Editing a Nanobody Against a Cyanobacterial PIN Domain Protein

The target is a PIN domain-containing protein from Cyanophyceae, and the sequence shown may be just one of its domains.

Target sequence: MIKAIIADTIPLYALVDSSDQYYGKARSELLKIQQLKIQVIIPYPIALECYSLVLYRLGNQNAHRFAQQIKDSAQLIQPTNEDYHLAWQKIKQYSDQKITLFDAVTATISQRLNYPVWTYDYHFDLMSIPIWRDS

The site is mostly helical and mixes hydrophobic side chains with polar and charged ones. The binder is a 120-residue nanobody. Both chains are numbered sequentially, without an antibody numbering scheme.

Starting nanobody: QVQLVETGGGLVQAGGSLRLSCAASGNILSTNDMGWFRQAPGKQRELVAAIILKGNTYYADSVKGRFTISRDNTKGSVYLQMNSLKPEDTAVYYCAAYRLIGLKVRVDYWGRGTQVTVSS

Predicted complex (target, then binder):
Amino acid sequence: MIKAIIADTIPLYALVDSSDQYYGKARSELLKIQQLKIQVIIPYPIALECYSLVLYRLGNQNAHRFAQQIKDSAQLIQPTNEDYHLAWQKIKQYSDQKITLFDAVTATISQRLNYPVWTYDYHFDLMSIPIWRDS
Amino acid sequence: QVQLVETGGGLVQAGGSLRLSCAASGNILSTNDMGWFRQAPGKQRELVAAIILKGNTYYADSVKGRFTISRDNTKGSVYLQMNSLKPEDTAVYYCAAYRLIGLKVRVDYWGRGTQVTVSS
Repeated sequence: MIKAIIADTIPLYALVDSSDQYYGKARSELLKIQQLKIQVIIPYPIALECYSLVLYRLGNQNAHRFAQQIKDSAQLIQPTNEDYHLAWQKIKQYSDQKITLFDAVTATISQRLNYPVWTYDYHFDLMSIPIWRDS
Repeated sequence: QVQLVETGGGLVQAGGSLRLSCAASGNILSTNDMGWFRQAPGKQRELVAAIILKGNTYYADSVKGRFTISRDNTKGSVYLQMNSLKPEDTAVYYCAAYRLIGLKVRVDYWGRGTQVTVSS
């Protein structure tokens, strides 16, 4: 039984932007996550990236609401110095792929905590990181 | 005042069908996501199906392919078409209006519930 998942920016952003192609998918998956009592863990780099996207695309009021709601409803964690060190190594290991440091640090946290990633990004499959999927 | 009123429950043989209706007062269908929950005796209330404002749908694994949620904003109603019913579908079914607040689901309004009983 899965107790926690590591959230990536794609589903988090999709929850708040009704024009996003994953809006419905992310919101329906969140219903399942809450029904199964799965804890959502958000690395601070992901929270910062998502906040920046909300701010840029949806404006100040939406970004401030996003920040407050995430702070109140998810477990925010800081990557360790080792997490960042290993993330740089992943960038080098997959140097033929356009993998962001956000993706790489999320992958290292997933490996350290042994929880799957909630994402729609195929790069996690390429890095052999388990992805949480609704069914 | 917001009210959610369910109809369409009843007794049905296994393999049969029922259509649940939920009449919502006010403009709640234009401002809220809607869901159907169920509670079998001795079990916790569980989400069965949801319909999101933009029209996307969610189904619990146990009902996928058999149940269909829909809504008619003109009539102010949400429906749950239940096909190929099984005895394990026996429960009280509740209509709900809910919102997502961050990563939490908050149900703002519950209906009173309608009994569905599936006999073998």

All structures and outcomes here are computed rather than measured, with each comparison resting on how the predicted interface scores. Every mutant is built on the best design so far, the current lead, and judged against it.

1. What does Val105→Leu do in the nanobody's CDR3 loop? The mutant ranks better and becomes the current lead. Valine rests against target Leu31 and Gln34, with a backbone hydrogen bond to the latter, whereas leucine only grazes them. The benefit may lie elsewhere: binder Leu47 now meets target Gln35, and the backbones of binder Thr57 and Leu103 bond to target Ser28 and Gln34, respectively.

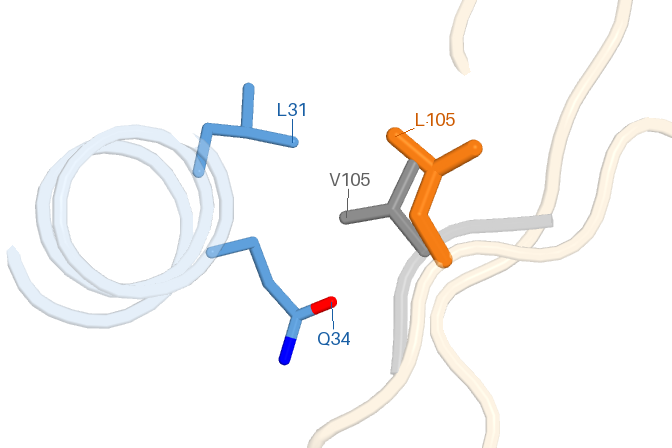
Val105→Leu beside target Leu31 and Gln34, with the old side chain gray, the new one orange and target residues blue. These views use one predicted model apiece and draw its polar contacts as dashes; the text counts only contacts that most of the models share.

2. How does Tyr58→Leu + Lys104→Asp fare? It is inferior by the score. In CDR2, Tyr58 lies against target Leu31 and Lys32; leucine keeps Leu31 and touches Ser28 but lets go of Lys32. In CDR3, aspartate contacts target Ser73 as lysine does. Binder Thr57 also loses its backbone bond. Either the missing ring or the reversed charge could be responsible.

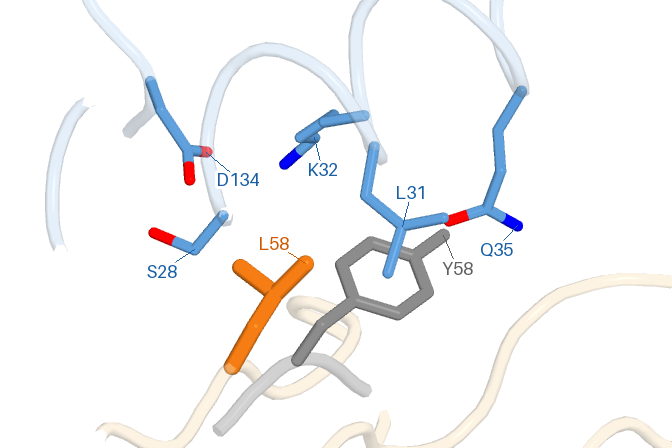
Tyr58→Leu, with target Ser28, Leu31, Lys32, Gln35 and Asp134.

3. What about Tyr58→Arg + Leu103→Met? This pair is predicted to diminish binding. Arg58 gains a hydrogen bond to target Ser28 and a salt bridge to Asp134, but brings positive charge close to Lys32. In CDR3, Leu103 sits in a hydrophobic pocket formed by target Leu30, Val40, Ile70 and Ala74; methionine reaches Leu12 and Leu15 while giving up Ile70. Charge repulsion and an altered pocket fit are both plausible costs.

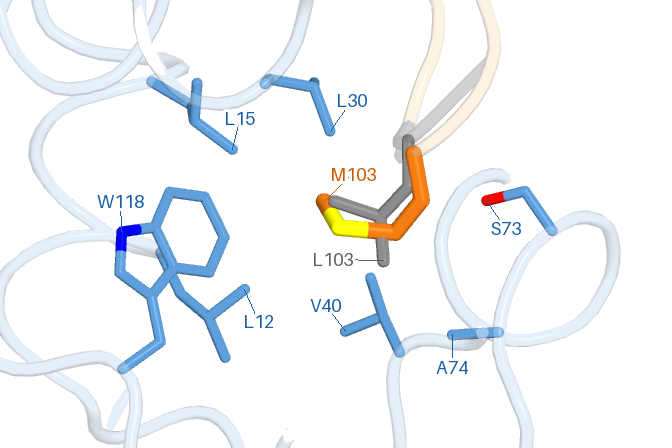
Leu103→Met among target Leu12, Leu15, Leu30, Val40, Ser73, Ala74 and Trp118.

4. What follows from Leu100→Met + Ile101→Val in CDR3? The ranking hardly moves, and the current lead stays. Met100 takes over leucine's contacts with target Arg27 and Leu30, and Val101 touches target Gln69 as isoleucine does. These conservative swaps appear to do the same jobs.

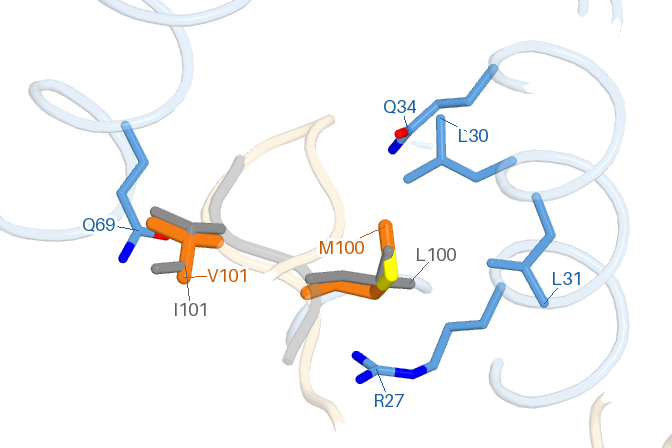
Leu100→Met + Ile101→Val, with target Arg27, Leu30, Leu31, Gln34 and Gln69.

5. Where does Leu103→Asn leave the design? It ranks far worse. Asparagine is close to leucine in size but polar, and it hydrogen-bonds to target Ser73 while abandoning Leu30, Val40, Ile70 and Ala74. The backbone bond to target Gln34 goes too. Evidently the new polar contacts cannot make up for leaving the hydrophobic pocket.

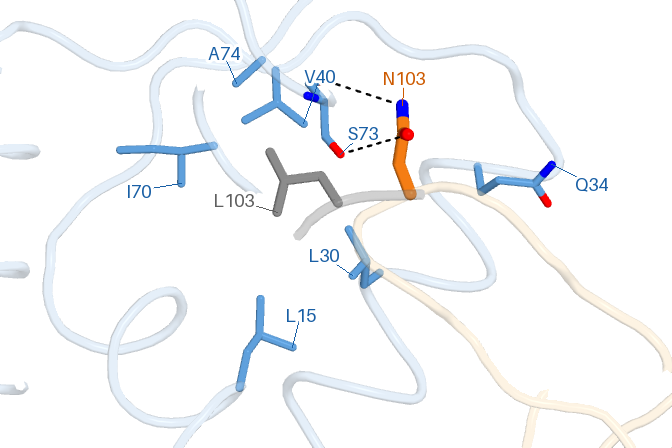
Leu103→Asn, with target Leu15, Leu30, Gln34, Val40, Ile70, Ser73 and Ala74.

6. How does CDR3 respond to Tyr98→Trp + Gly102→Leu? By the score, the mutant is inferior. Tryptophan keeps tyrosine's contact with target Leu31, while Leu102 leans on target Gln69 without glycine's backbone bond to it. Binder Leu100 loses target Arg27 and Leu30, and binder Ile101 takes them over. The added bulk seems to rearrange the loop, though neither edit can be singled out.

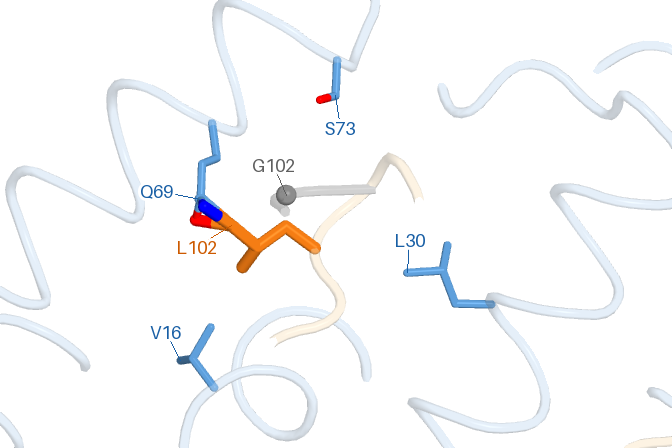
Gly102→Leu, with target Val16, Leu30, Gln69 and Ser73.

7. What is the effect of Thr31→Asp in CDR1? Predicted binding is essentially unchanged, so the edit is not kept. Neither side chain makes a lasting contact with the target, which probably leaves the added charge little to act on.

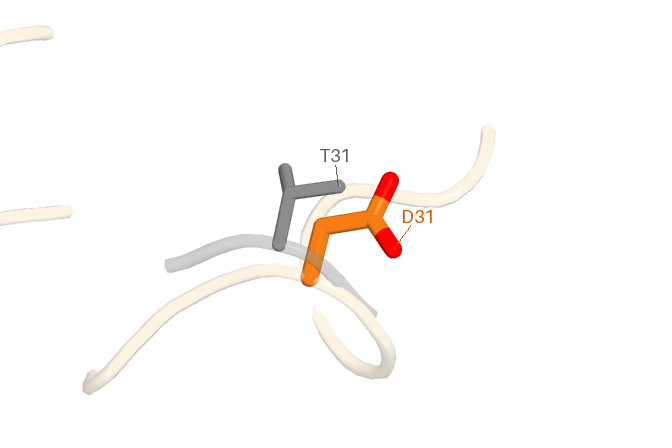
Thr31→Asp, with no target residue near enough to draw.

8. And Leu103→Ala? This is predicted to diminish binding greatly. The complex no longer has a reliable modelled arrangement, so no new contacts can be described. Alanine is nonpolar but presumably too short to fill leucine's pocket. Taken with asparagine, it suggests that this position needs both bulk and hydrophobicity.

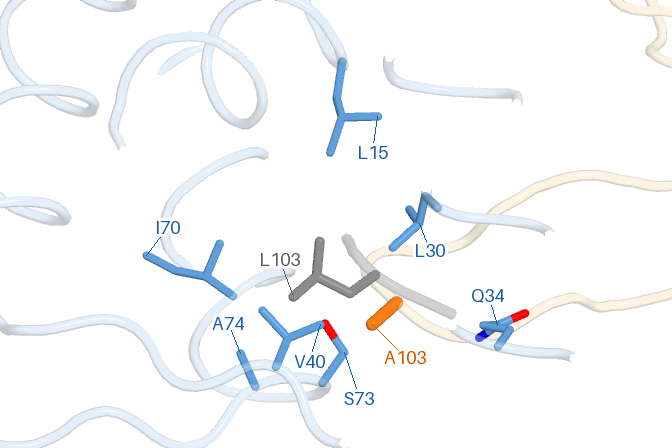
Leu103→Ala, with target Leu15, Leu30, Gln34, Val40, Ile70, Ser73 and Ala74.

9. What comes of Ile101→Asn? It ranks about level with the current lead, which stays. Asparagine keeps isoleucine's contact with target Gln69 and adds a hydrogen bond to it. Meanwhile, binder Leu105 gains a backbone bond to target Gln34, and binder Leu47 loses Gln35. With a polar neighbor like Gln69, position 101 seems to accept either kind of side chain.

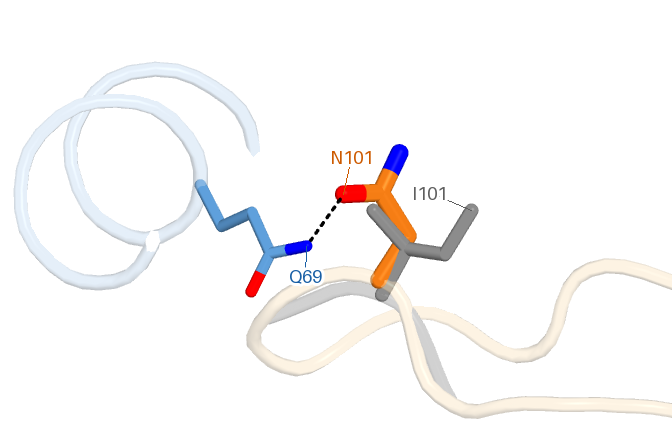
Ile101→Asn beside target Gln69.

10. How does Gly102→Ser + Lys104→Ile compare? It is far inferior by the score. The backbone bond at position 102 moves from target Gln69 to Ser73, and Ile104 adds target Gln34 to lysine's Ser73 contact. Farther away, binder Tyr58 loses target Leu31, and binder Leu47 and Thr57 lose their holds on Gln35 and Ser28. A change in the loop may be shifting the whole nanobody, but the two edits cannot be separated.

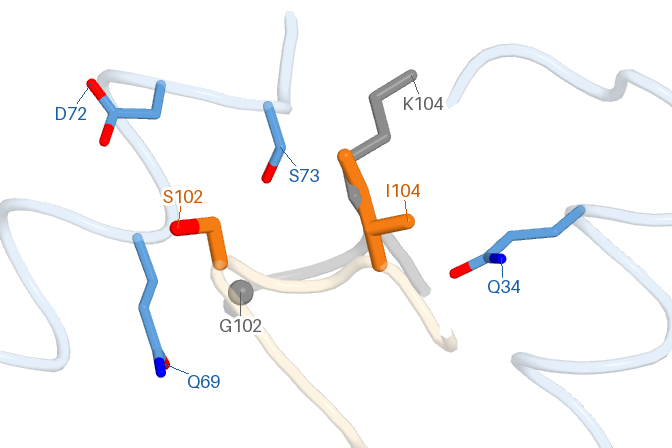
Gly102→Ser + Lys104→Ile, with target Gln34, Gln69, Asp72 and Ser73.

11. What happens with Asp33→Gln + Gly102→Leu? The score is much the same, and neither edit is kept. In CDR1, Asp33's salt bridge to target Arg27 gives way to a faint contact. Leu102 trades glycine's backbone bond for packing against target Phe66, Gln69 and Ile70. Gains and losses may cancel, but in this combination neither the salt bridge nor the glycine is indispensable.

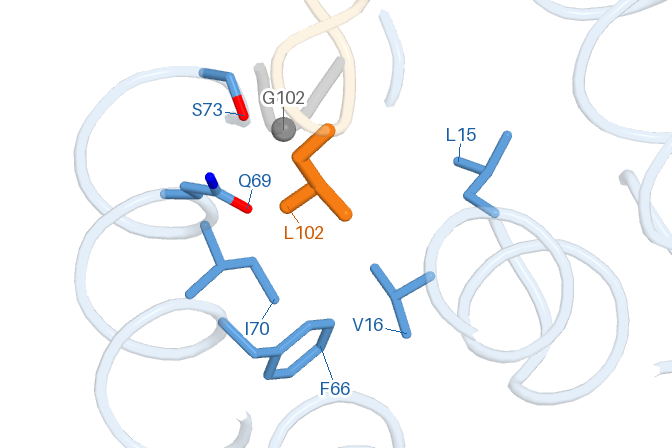
Gly102→Leu, with target Leu15, Val16, Phe66, Gln69, Ile70 and Ser73.

12. What does Thr57→Tyr do in CDR2? It is predicted to boost binding, and the mutant becomes the current lead. Tyrosine only brushes target Ser28, and threonine's backbone bond there is gone. The effect is probably indirect: binder Ile52 and Leu100 now reach target Leu31, and binder Leu103 reaches target Leu12, although binder Lys54 loses target Ser18.

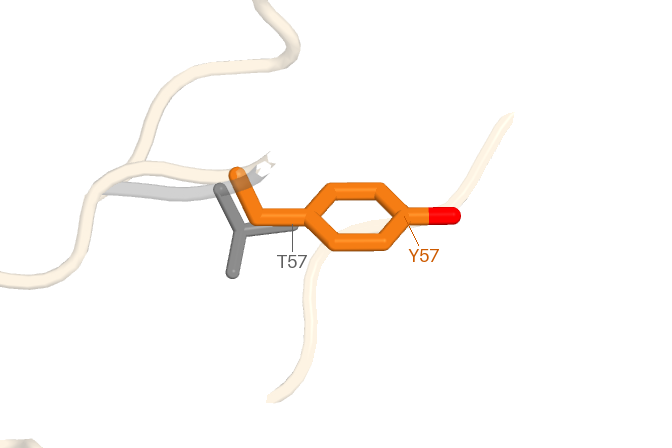
Thr57→Tyr, with no target residue near enough to draw.

13. What about Lys104→Arg? The ranking holds steady, and lysine stays. Both side chains are long and positively charged, and both rest against target Ser73, so the interface probably sees little difference.

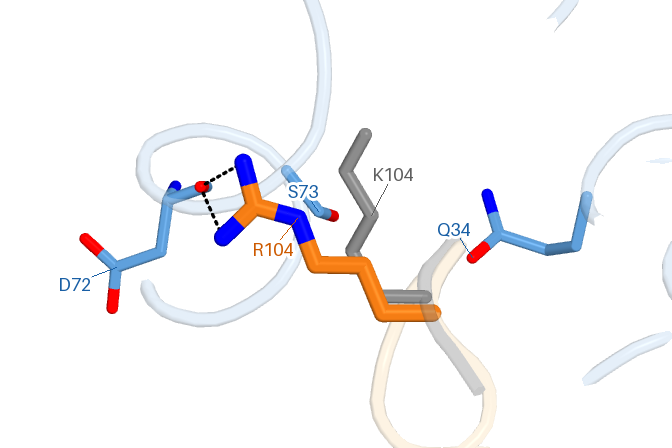
Lys104→Arg, with target Gln34, Asp72 and Ser73.

14. How does CDR2 take Asn56→Val + Tyr57→Asn? The mutant is superior by the score and becomes the current lead. Val56 sits against target Gly24 as asparagine does, and Asn57 is as marginal to target Ser28 as tyrosine is. These contacts do not explain the gain, and neither edit can claim it alone. The tyrosine ring at 57, however, is evidently not required.

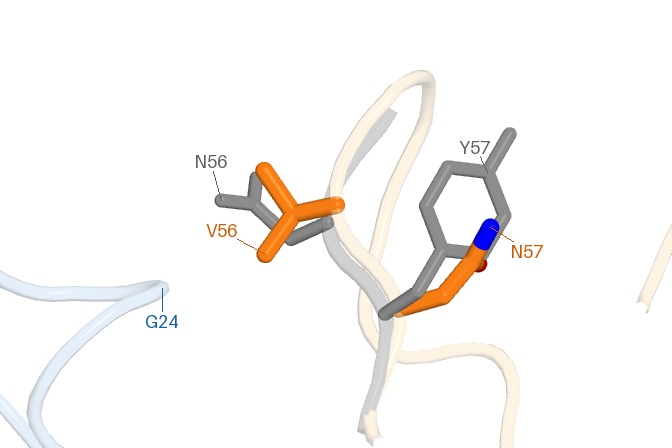
Asn56→Val + Tyr57→Asn near target Gly24.

15. What does Tyr58→Ser bring? It ranks far worse, and the current lead stands. Tyrosine's ring lies across target Leu31 and Lys32, whereas serine makes only slight contact with Ser28 and Leu31. Both keep a hydroxyl, so the likely loss is the broad aromatic surface, which the leucine and arginine mutants also lack.

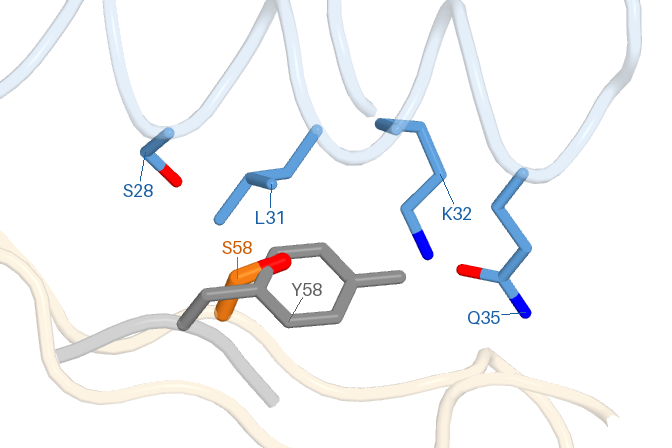
Tyr58→Ser, with target Ser28, Leu31, Lys32 and Gln35.

The best design overall is mutant 14, which differs from the start by Asn56→Val + Thr57→Asn + Val105→Leu. It ranks far better than the starting nanobody, and its interface is predicted with confidence.

Final nanobody: QVQLVETGGGLVQAGGSLRLSCAASGNILSTNDMGWFRQAPGKQRELVAAIILKGVNYYADSVKGRFTISRDNTKGSVYLQMNSLKPEDTAVYYCAAYRLIGLKLRVDYWGRGTQVTVSS

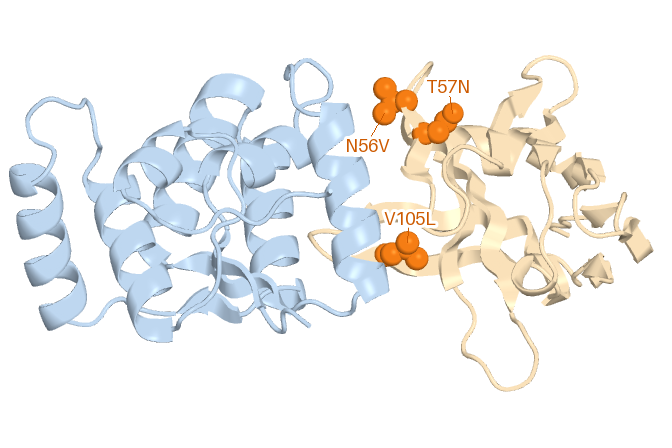
The final complex, with the target pale blue, the binder pale orange and side chains that differ from the start as orange spheres.

So what does this target want? The predictions favor two anchors on the binder: a bulky hydrophobic side chain at 103, with leucine the best tried, in the pocket of target Leu12, Leu30, Val40, Ile70 and Ala74; and tyrosine at 58, across target Leu31 and Lys32. Binder Leu47, Ile52, Tyr98, Leu100 and Leu105 also gather around target Leu31. Backbone bonds tie CDR3 to target Gln34, Gln69 and Ser73, and binder Asp61 forms a salt bridge with target Lys32.

The predictions also favor leucine over valine at binder position 105 and the Val56 and Asn57 pair, while leaving some freedom at 31 and 101 and for conservative swaps at 100 and 104. They advise caution when changing Gly102 along with other CDR3 residues, and they weigh most heavily against a small or polar residue at 103 and against trimming away the ring at 58.